# A nanobody against a Geodermatophilaceae response regulator receiver protein

The surface that the nanobody covers on this Geodermatophilaceae response regulator receiver protein runs from a helix near the N-terminus to neighbouring loops and the start of a later helix. It mixes aromatic and aliphatic side chains with charged groups and exposed backbone.

Target sequence: MITVLVADDHAFVRDSLVELFTASGDLTVVAECEDGGQVLDAARRTRPDVVLLDLAMPRVTGLQAARELLADRPESRVVVLTGSLTPALVREAREIGVVGYLLKGEDPGALPGHVRTVAAGGTAWSDAAASATAGDGRRGS

Starting nanobody sequence: QLQLVESGGGLVQAGGSMRLSCAASRNISWYVVGWHRQAPGKQRELVAKILLVATDYADSVKGRFTISRDNTKNTVYLQMNSLKVEDTAVYYCAAKDFESGEEYWGQGTQVTVSS

This is the structural model for those sequences.
């Protein structure tokens, strides 16, 4: 069983992701967080294989939560799942050490496969996220 | 612009069944899609909603109505069983994008349940 922590401030989104991953048969959600401020303690307690974070949470954002988690547990496999895409957000995610950036506008049926890839040590970057930084990365490097 | 077109309404006898369809003009996989109804002289109420695979229902329809989706057709369905006269209403499909807050509505379809 691949274990997943899900953080998103919308309860129906969290419930929907739990049902989606449970239906896959090989994924289980071991912690749910409604704000980024809960992520570090939940990850310490449950030691998930993959941490899936929304960015827009009310008190502590997903990128701030990722930064705090990776500072404490650098082995964590953190993936962003968000409706927000800018070159700056994707660049910050890469700098923090996030290993995936997926969009809530793209096929949700692909999410279990992305989680499996990340749990196995791979990365999960949507084509749009990978493209958003390719040109900016050249300019900024 | 997202367009929503409801179909499947009409006249049915109490105890009967009916299936409503809501066809979307583009992908709605990450929208919360809901069926709402408005009976004469009453306020519009949420009947059922779906996001991804998760569903939720009003208490008055639990066990009788089922919301489902076919993402290959960008279509959401409402299967209505064991219909009652009090289910008579105009049924509206609505889709809401949680990220942007954009909300779209169909024009409605009449469902009439006769005794």

All structures and effects on binding described here are computed predictions, not measurements. Residues are numbered sequentially along each chain, without an antibody numbering scheme.

## Ala54Leu

The Ala54Leu candidate is predicted to be affinity-enhancing. In CDR2, alanine rests against the target's Phe12 and Ser16; leucine keeps both partners and also reaches Asp15. The longer side chain probably buries more of the helix surface. The substitution is carried forward.

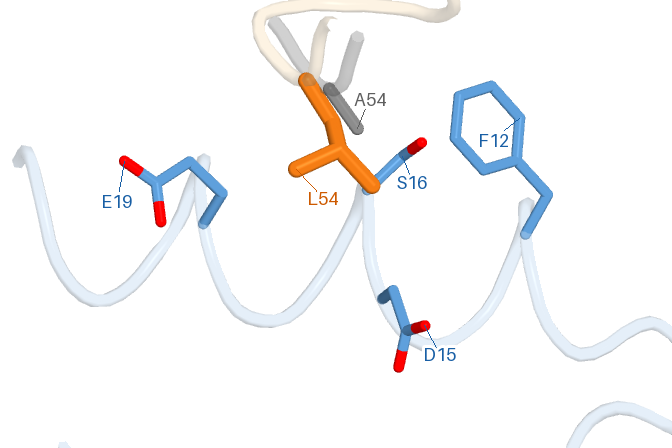
Ala54Leu beside target Phe12, Asp15, Ser16 and Glu19, with the old side chain gray, the new one orange and target residues blue. Dashes in these pictures mark polar contacts in a single prediction; the text follows the consensus of the predictions, so the two can differ.

## Leu54Asp + Glu99Tyr

With Leu54Asp + Glu99Tyr in place, the binder is predicted to fall far behind the best design so far. Leu54 had covered target Phe12, Asp15 and Ser16, while Glu99 in CDR3 formed a salt bridge with target Lys104. The candidate cannot be placed reliably. A carboxylate beside target Asp15 and the loss of the bridge could each be costly, and neither substitution is kept.

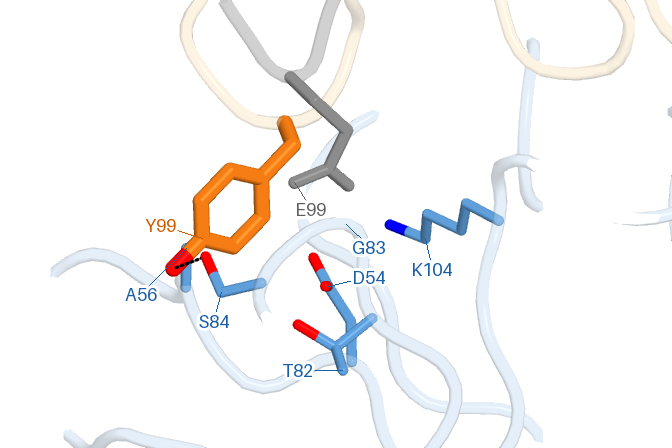
Glu99Tyr with target Asp54, Gly83 and Lys104.

## Trp30Glu + Asp56Val

The Trp30Glu + Asp56Val variant is expected to bind far worse and is discarded. Trp30 in CDR1 had nestled among target Leu81, Lys104, Gly105, Pro108 and Leu111, hydrogen bonding to the backbone of Lys104 and Glu106. Binder Asp56 only grazed target Phe12. No dependable complex emerges; removal of the indole is the likelier cause, although the pair does not isolate it.

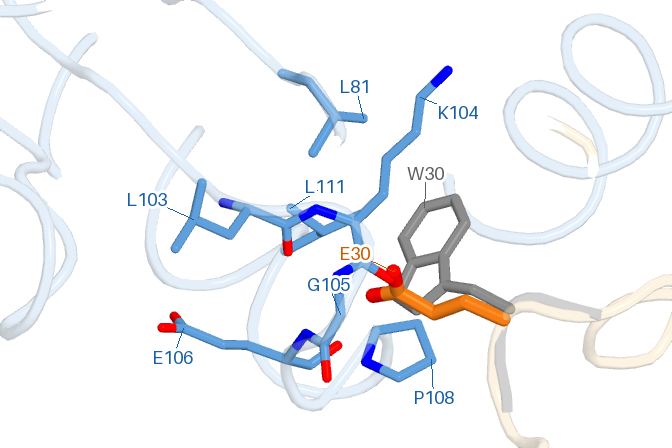
Trp30Glu, laid onto the earlier design's pose, among target Leu81, Lys104, Pro108 and Leu111.

## Trp30Tyr

Carrying Trp30Tyr, the modelled binder engages the target far less readily, and its position becomes uncertain. Tyrosine is aromatic, but its smaller ring presumably cannot both fill the space between target Leu81, Pro108 and Leu111 and reproduce tryptophan's bonds to the loop backbone. Trp30 stays.

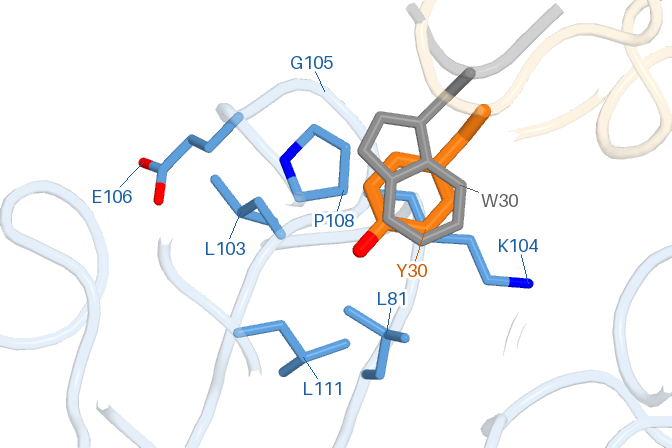
Trp30Tyr with target Leu81, Gly105, Glu106, Pro108 and Leu111.

## Leu52Phe + Val53Ile

The prediction classes Leu52Phe + Val53Ile as affinity-enhancing. In CDR2, Phe52 retains leucine's contacts with target Ser16, Leu17 and Pro108 and adds Leu20. Ile53 lies against target Glu19 and Leu20, as valine did. Larger nonpolar side chains plausibly cover this leucine-bearing patch more fully, though their contributions cannot be separated. Both join Leu54 in the best design so far.

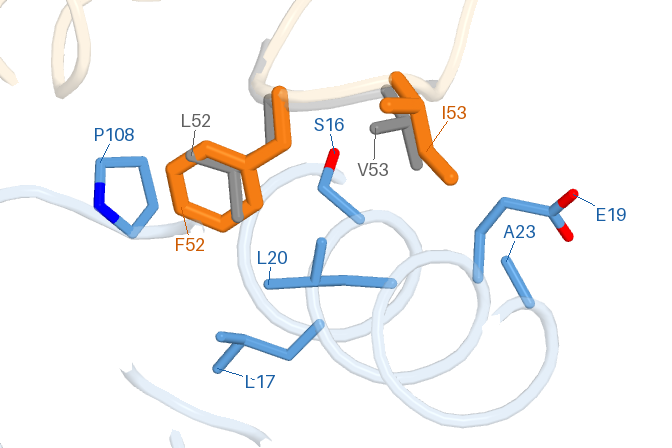
Leu52Phe + Val53Ile with target Ser16, Leu17, Glu19, Leu20 and Pro108.

## Leu51Val + Phe52Arg

With Leu51Val + Phe52Arg, the binder is computed to underperform the best design so far by a wide margin. Leu51 had touched target Phe12, Val13 and Ser16, and Phe52 the adjoining patch around Leu17 and Leu20. The candidate has no trustworthy bound structure. Valine may be too short, and arginine may bring charge into nonpolar surroundings; both are dropped.

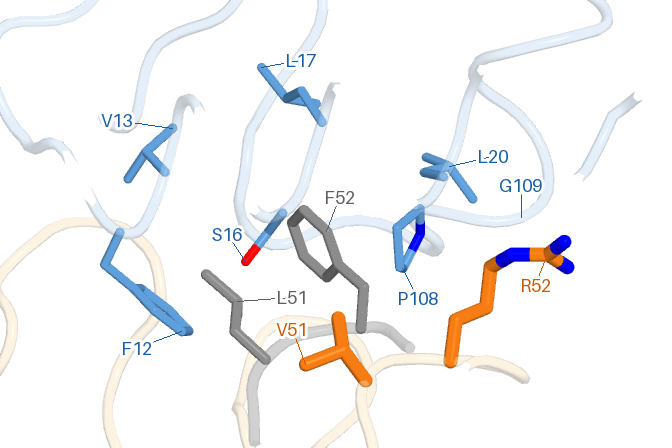
Leu51Val + Phe52Arg with target Phe12, Val13, Leu17, Leu20 and Pro108.

## Trp30Tyr alongside Phe52 and Ile53

On the updated design, the Trp30Tyr variant is again predicted to bind far worse. Tryptophan had retained its packing and its hydrogen bond to the backbone of target Glu106, whereas tyrosine yields no convincing complex. The bulkier CDR2 apparently cannot compensate, so tryptophan remains.

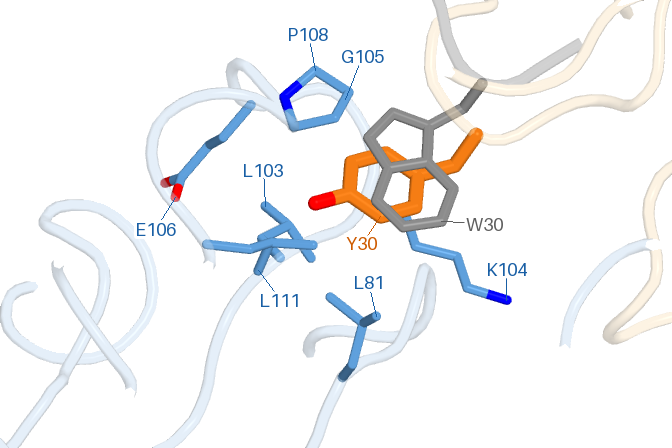
Trp30Tyr near target Leu81, Lys104, Glu106 and Pro108.

## Ser29Asp + Ile53Pro

Given Ser29Asp + Ile53Pro, the binder is expected to bind less readily. Asp29 in CDR1 keeps serine's contact with target Pro108 but sits near the like charge of Asp107. Pro53 still meets target Glu19 and Leu20, yet binder Leu54 loses its contact with Glu19. Repulsion, a loop constrained by proline, or both may be responsible. The pair is set aside.

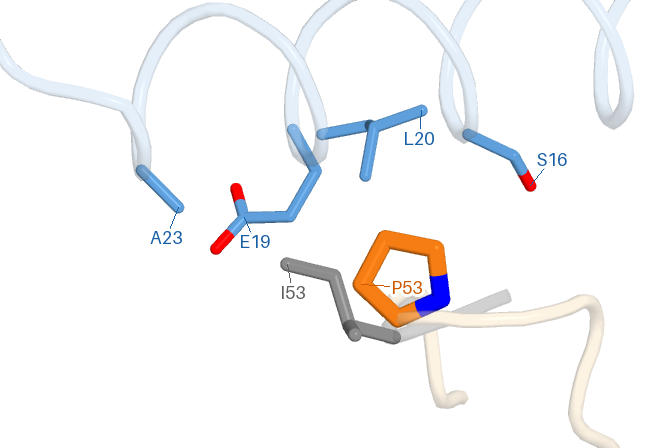
Ile53Pro with target Ser16, Glu19, Leu20 and Ala23.

## Val32Leu + Leu51His

The computed classification of Val32Leu + Leu51His is roughly affinity-neutral. Leu32 in CDR1 touches target Phe12, as valine did. His51 preserves the packing against target Phe12, Val13 and Ser16 and hydrogen bonds to Ser16 through both side chain and backbone.

Elsewhere, binder Asn27 gains a hydrogen bond to the backbone of target Gly105, while binder Phe98 bonds through its backbone to target His10 and meets Phe12. The cost of stripping water from polar groups may offset these additions. Neither substitution is adopted.

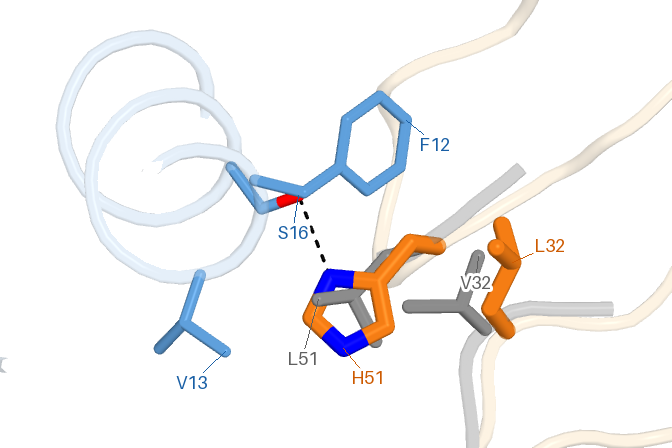
Val32Leu + Leu51His with target Phe12, Val13 and Ser16.

## Leu51Tyr

With Leu51Tyr in place, predicted binding drops far below that of the best design so far. Leucine had fitted against target Phe12, Val13 and Ser16; with tyrosine, no reliable arrangement is found. Since histidine was tolerated alongside Leu32, the obstacle is more likely tyrosine's size than its polarity. Leu51 is retained.

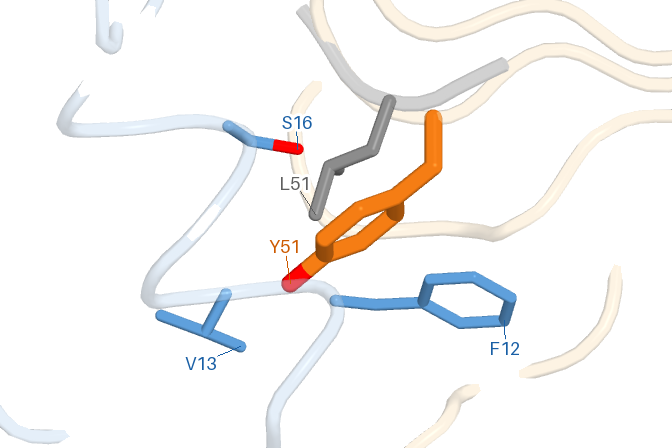
Leu51Tyr beside target Phe12, Val13 and Ser16.

## Trp30Gln

For the Trp30Gln variant, the prediction is much weaker binding, and the candidate is rejected. Its placement is unresolved. Glutamine could in principle donate a hydrogen bond to the backbone of target Glu106, but it lacks the broad face that tryptophan lays among Leu81, Pro108 and Leu111. Together with the tyrosine results, this suggests that the site depends on the whole indole.

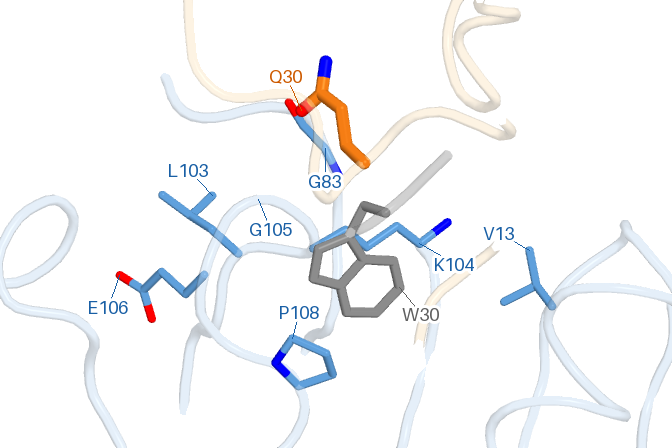
Trp30Gln with target Lys104, Gly105, Glu106 and Pro108.

## Val32Ala + Phe98Tyr

Bearing Val32Ala + Phe98Tyr, the binder is predicted to bind more readily. Ala32 still reaches target Phe12 despite its smaller size. In CDR3, Tyr98 keeps phenylalanine's contacts with target His10 and Val13 and adds Phe12. Trimming one side chain may let the other settle against that ring, but neither substitution is tested alone. Both are carried forward.

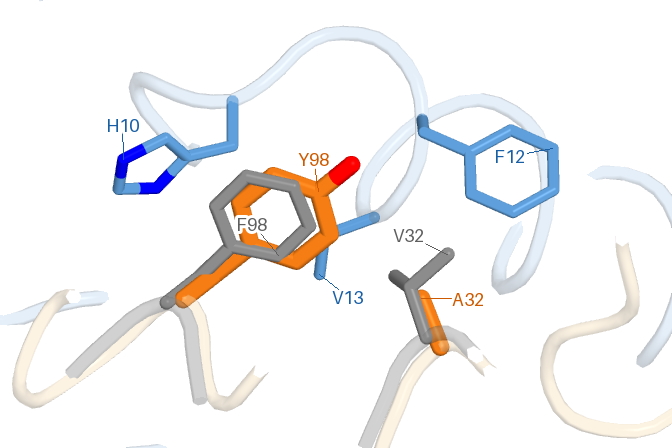
Val32Ala + Phe98Tyr with target His10, Phe12 and Val13.

## Leu51Ser + Tyr98Asn

Leu51Ser + Tyr98Asn is modelled as strongly affinity-reducing. Both original side chains had leaned on target Phe12 and Val13, with Leu51 also meeting target Ser16 and Tyr98 meeting target His10. The candidate gives no credible complex, probably because small polar residues leave this hydrophobic surface poorly covered. Their separate effects are unknown, and neither is kept.

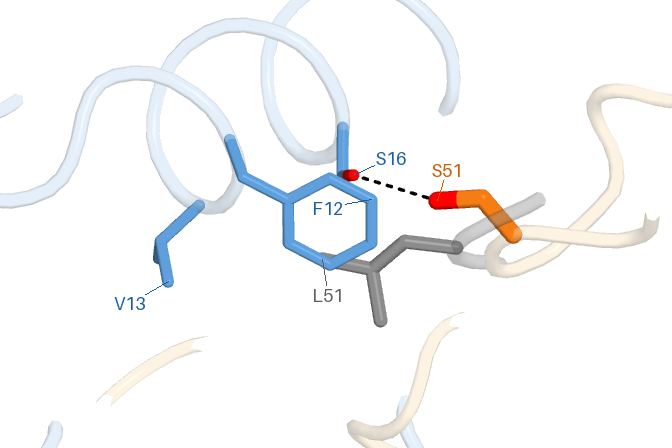
Leu51Ser with target Phe12, Val13 and Ser16.

## Tyr98Phe + Glu99Arg

With Tyr98Phe + Glu99Arg, the binder is expected to trail far behind the best design so far. Phe98 keeps the same partners as tyrosine. Arg99 lies against target Gly83 and Lys104 but forfeits glutamate's salt bridge to that lysine, and binder Leu51 loses its backbone hydrogen bond to target Ser16.

Because phenylalanine served in earlier designs, the charge reversal is the stronger suspect, even though it removes a like charge near target Asp54. The pair is discarded.

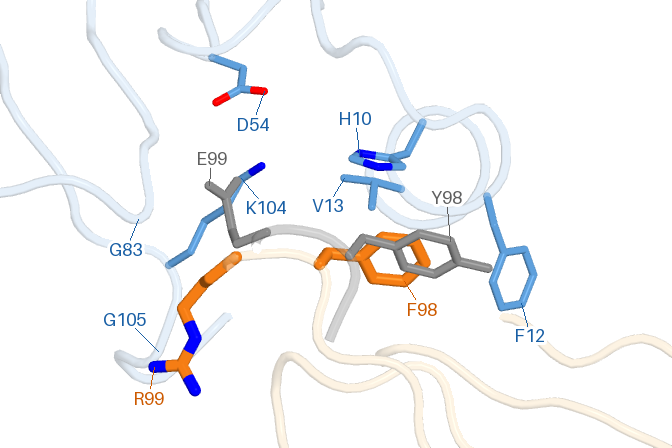
Tyr98Phe + Glu99Arg with target His10, Phe12, Asp54, Gly83 and Lys104.

## Ser100Glu

The Ser100Glu variant is predicted to bind about as well as the best design so far. Neither residue at this CDR3 position makes lasting contact with the target. The backbone hydrogen bond from binder Leu51 to target Ser16 disappears, apparently at little cost. The substitution is not adopted here.

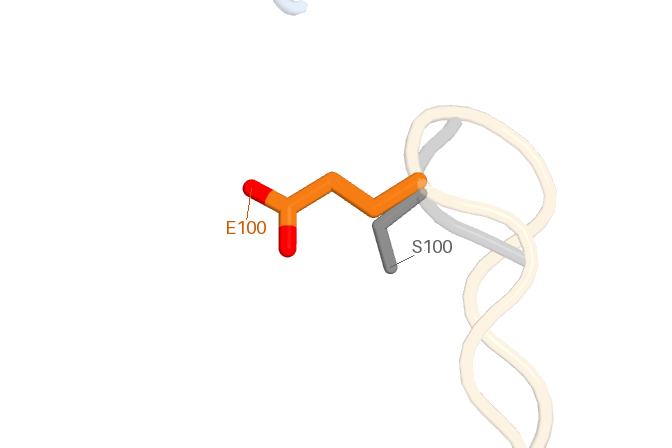
Ser100Glu, with no target residue close enough to be drawn.

## Ser29Tyr + Ile50Leu

Carrying Ser29Tyr + Ile50Leu, the modelled binder binds much as before. Tyr29 extends serine's contact with target Pro108 to Glu106 and Asp107, while binder position 50 only brushes target Phe12 with either side chain. An aromatic ring may gain little by lying against acidic residues. The best design so far is unchanged.

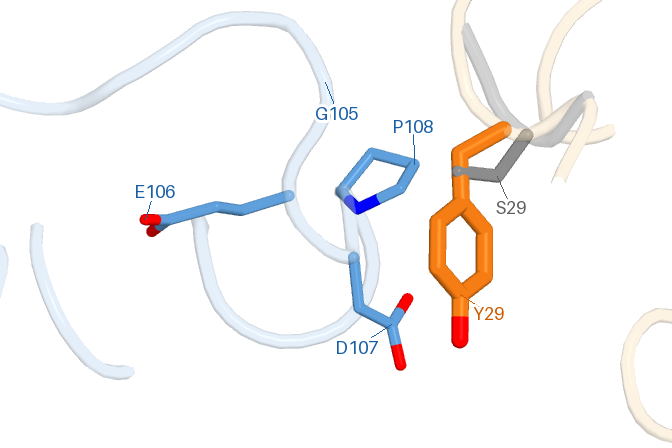
Ser29Tyr with target Gly105, Glu106, Asp107 and Pro108.

## Tyr31Leu + Ser100Glu

The predicted classification of Tyr31Leu + Ser100Glu is affinity-enhancing, and both substitutions are kept. Neither position touches the target persistently before or after, and binder Leu51 again loses its backbone bond to target Ser16. Ser100Glu alone was neutral, which points to Tyr31Leu in CDR1, by itself or in combination. The contacts do not explain the gain.

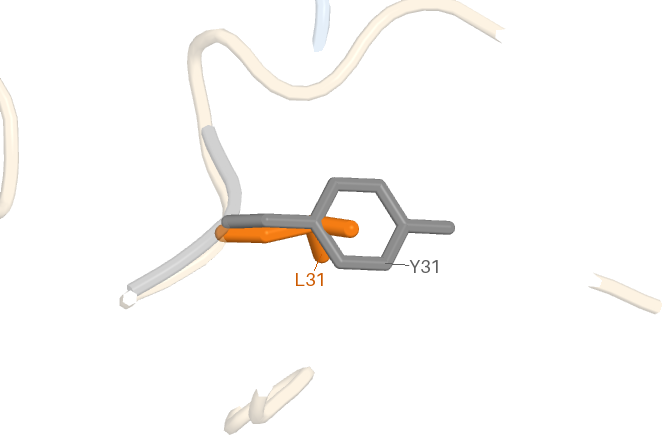
Tyr31Leu, with no target residue close enough to be drawn.

## The final design

The best design overall carries Tyr31Leu + Val32Ala + Leu52Phe + Val53Ile + Ala54Leu + Phe98Tyr + Ser100Glu. It is predicted to bind far better than the starting nanobody, and its interface is modelled with confidence.

Final sequence: QLQLVESGGGLVQAGGSMRLSCAASRNISWLAVGWHRQAPGKQRELVAKILFILTDYADSVKGRFTISRDNTKNTVYLQMNSLKVEDTAVYYCAAKDYEEGEEYWGQGTQVTVSS

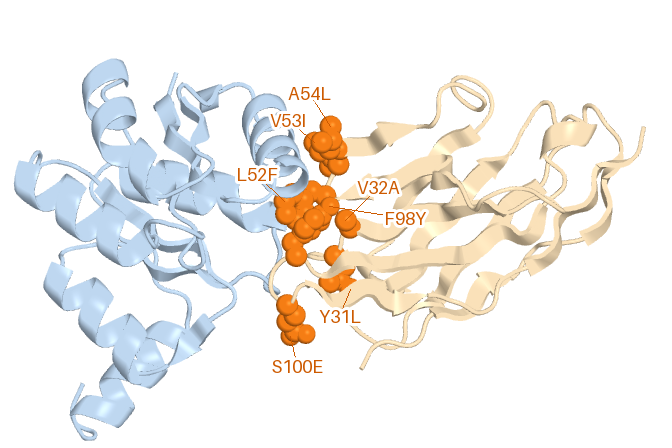
The whole final complex, with the target pale blue, the binder pale orange and side chains that differ from the start as orange spheres.

## What this target wants from a binder

The predictions favor tryptophan at binder position 30, packed among target Leu81, Pro108 and Leu111 and hydrogen bonded to the backbone of Glu106. Along the target helix from Phe12 to Leu20, they favor generous nonpolar cover from the binder's Phe52, Ile53 and Leu54. Around target Phe12 and Val13, the preferred binder arrangement is a medium-sized residue such as leucine at 51, with tyrosine at 98 paired with alanine at 32. Glutamate at 99 appears worth keeping for its salt bridge to target Lys104, although it was only ever replaced alongside another residue.

The clearest changes to avoid are replacing Trp30 and putting tyrosine at 51. Paired substitutions also caution against charge at 52 or 54, small polar residues at 51 and 98, and aspartate at 29 combined with proline at 53. Extra hydrogen bonds and contacts with acidic loop residues do not necessarily raise predicted affinity; most of the computed gains accompany fuller packing against the target's N-terminal helix.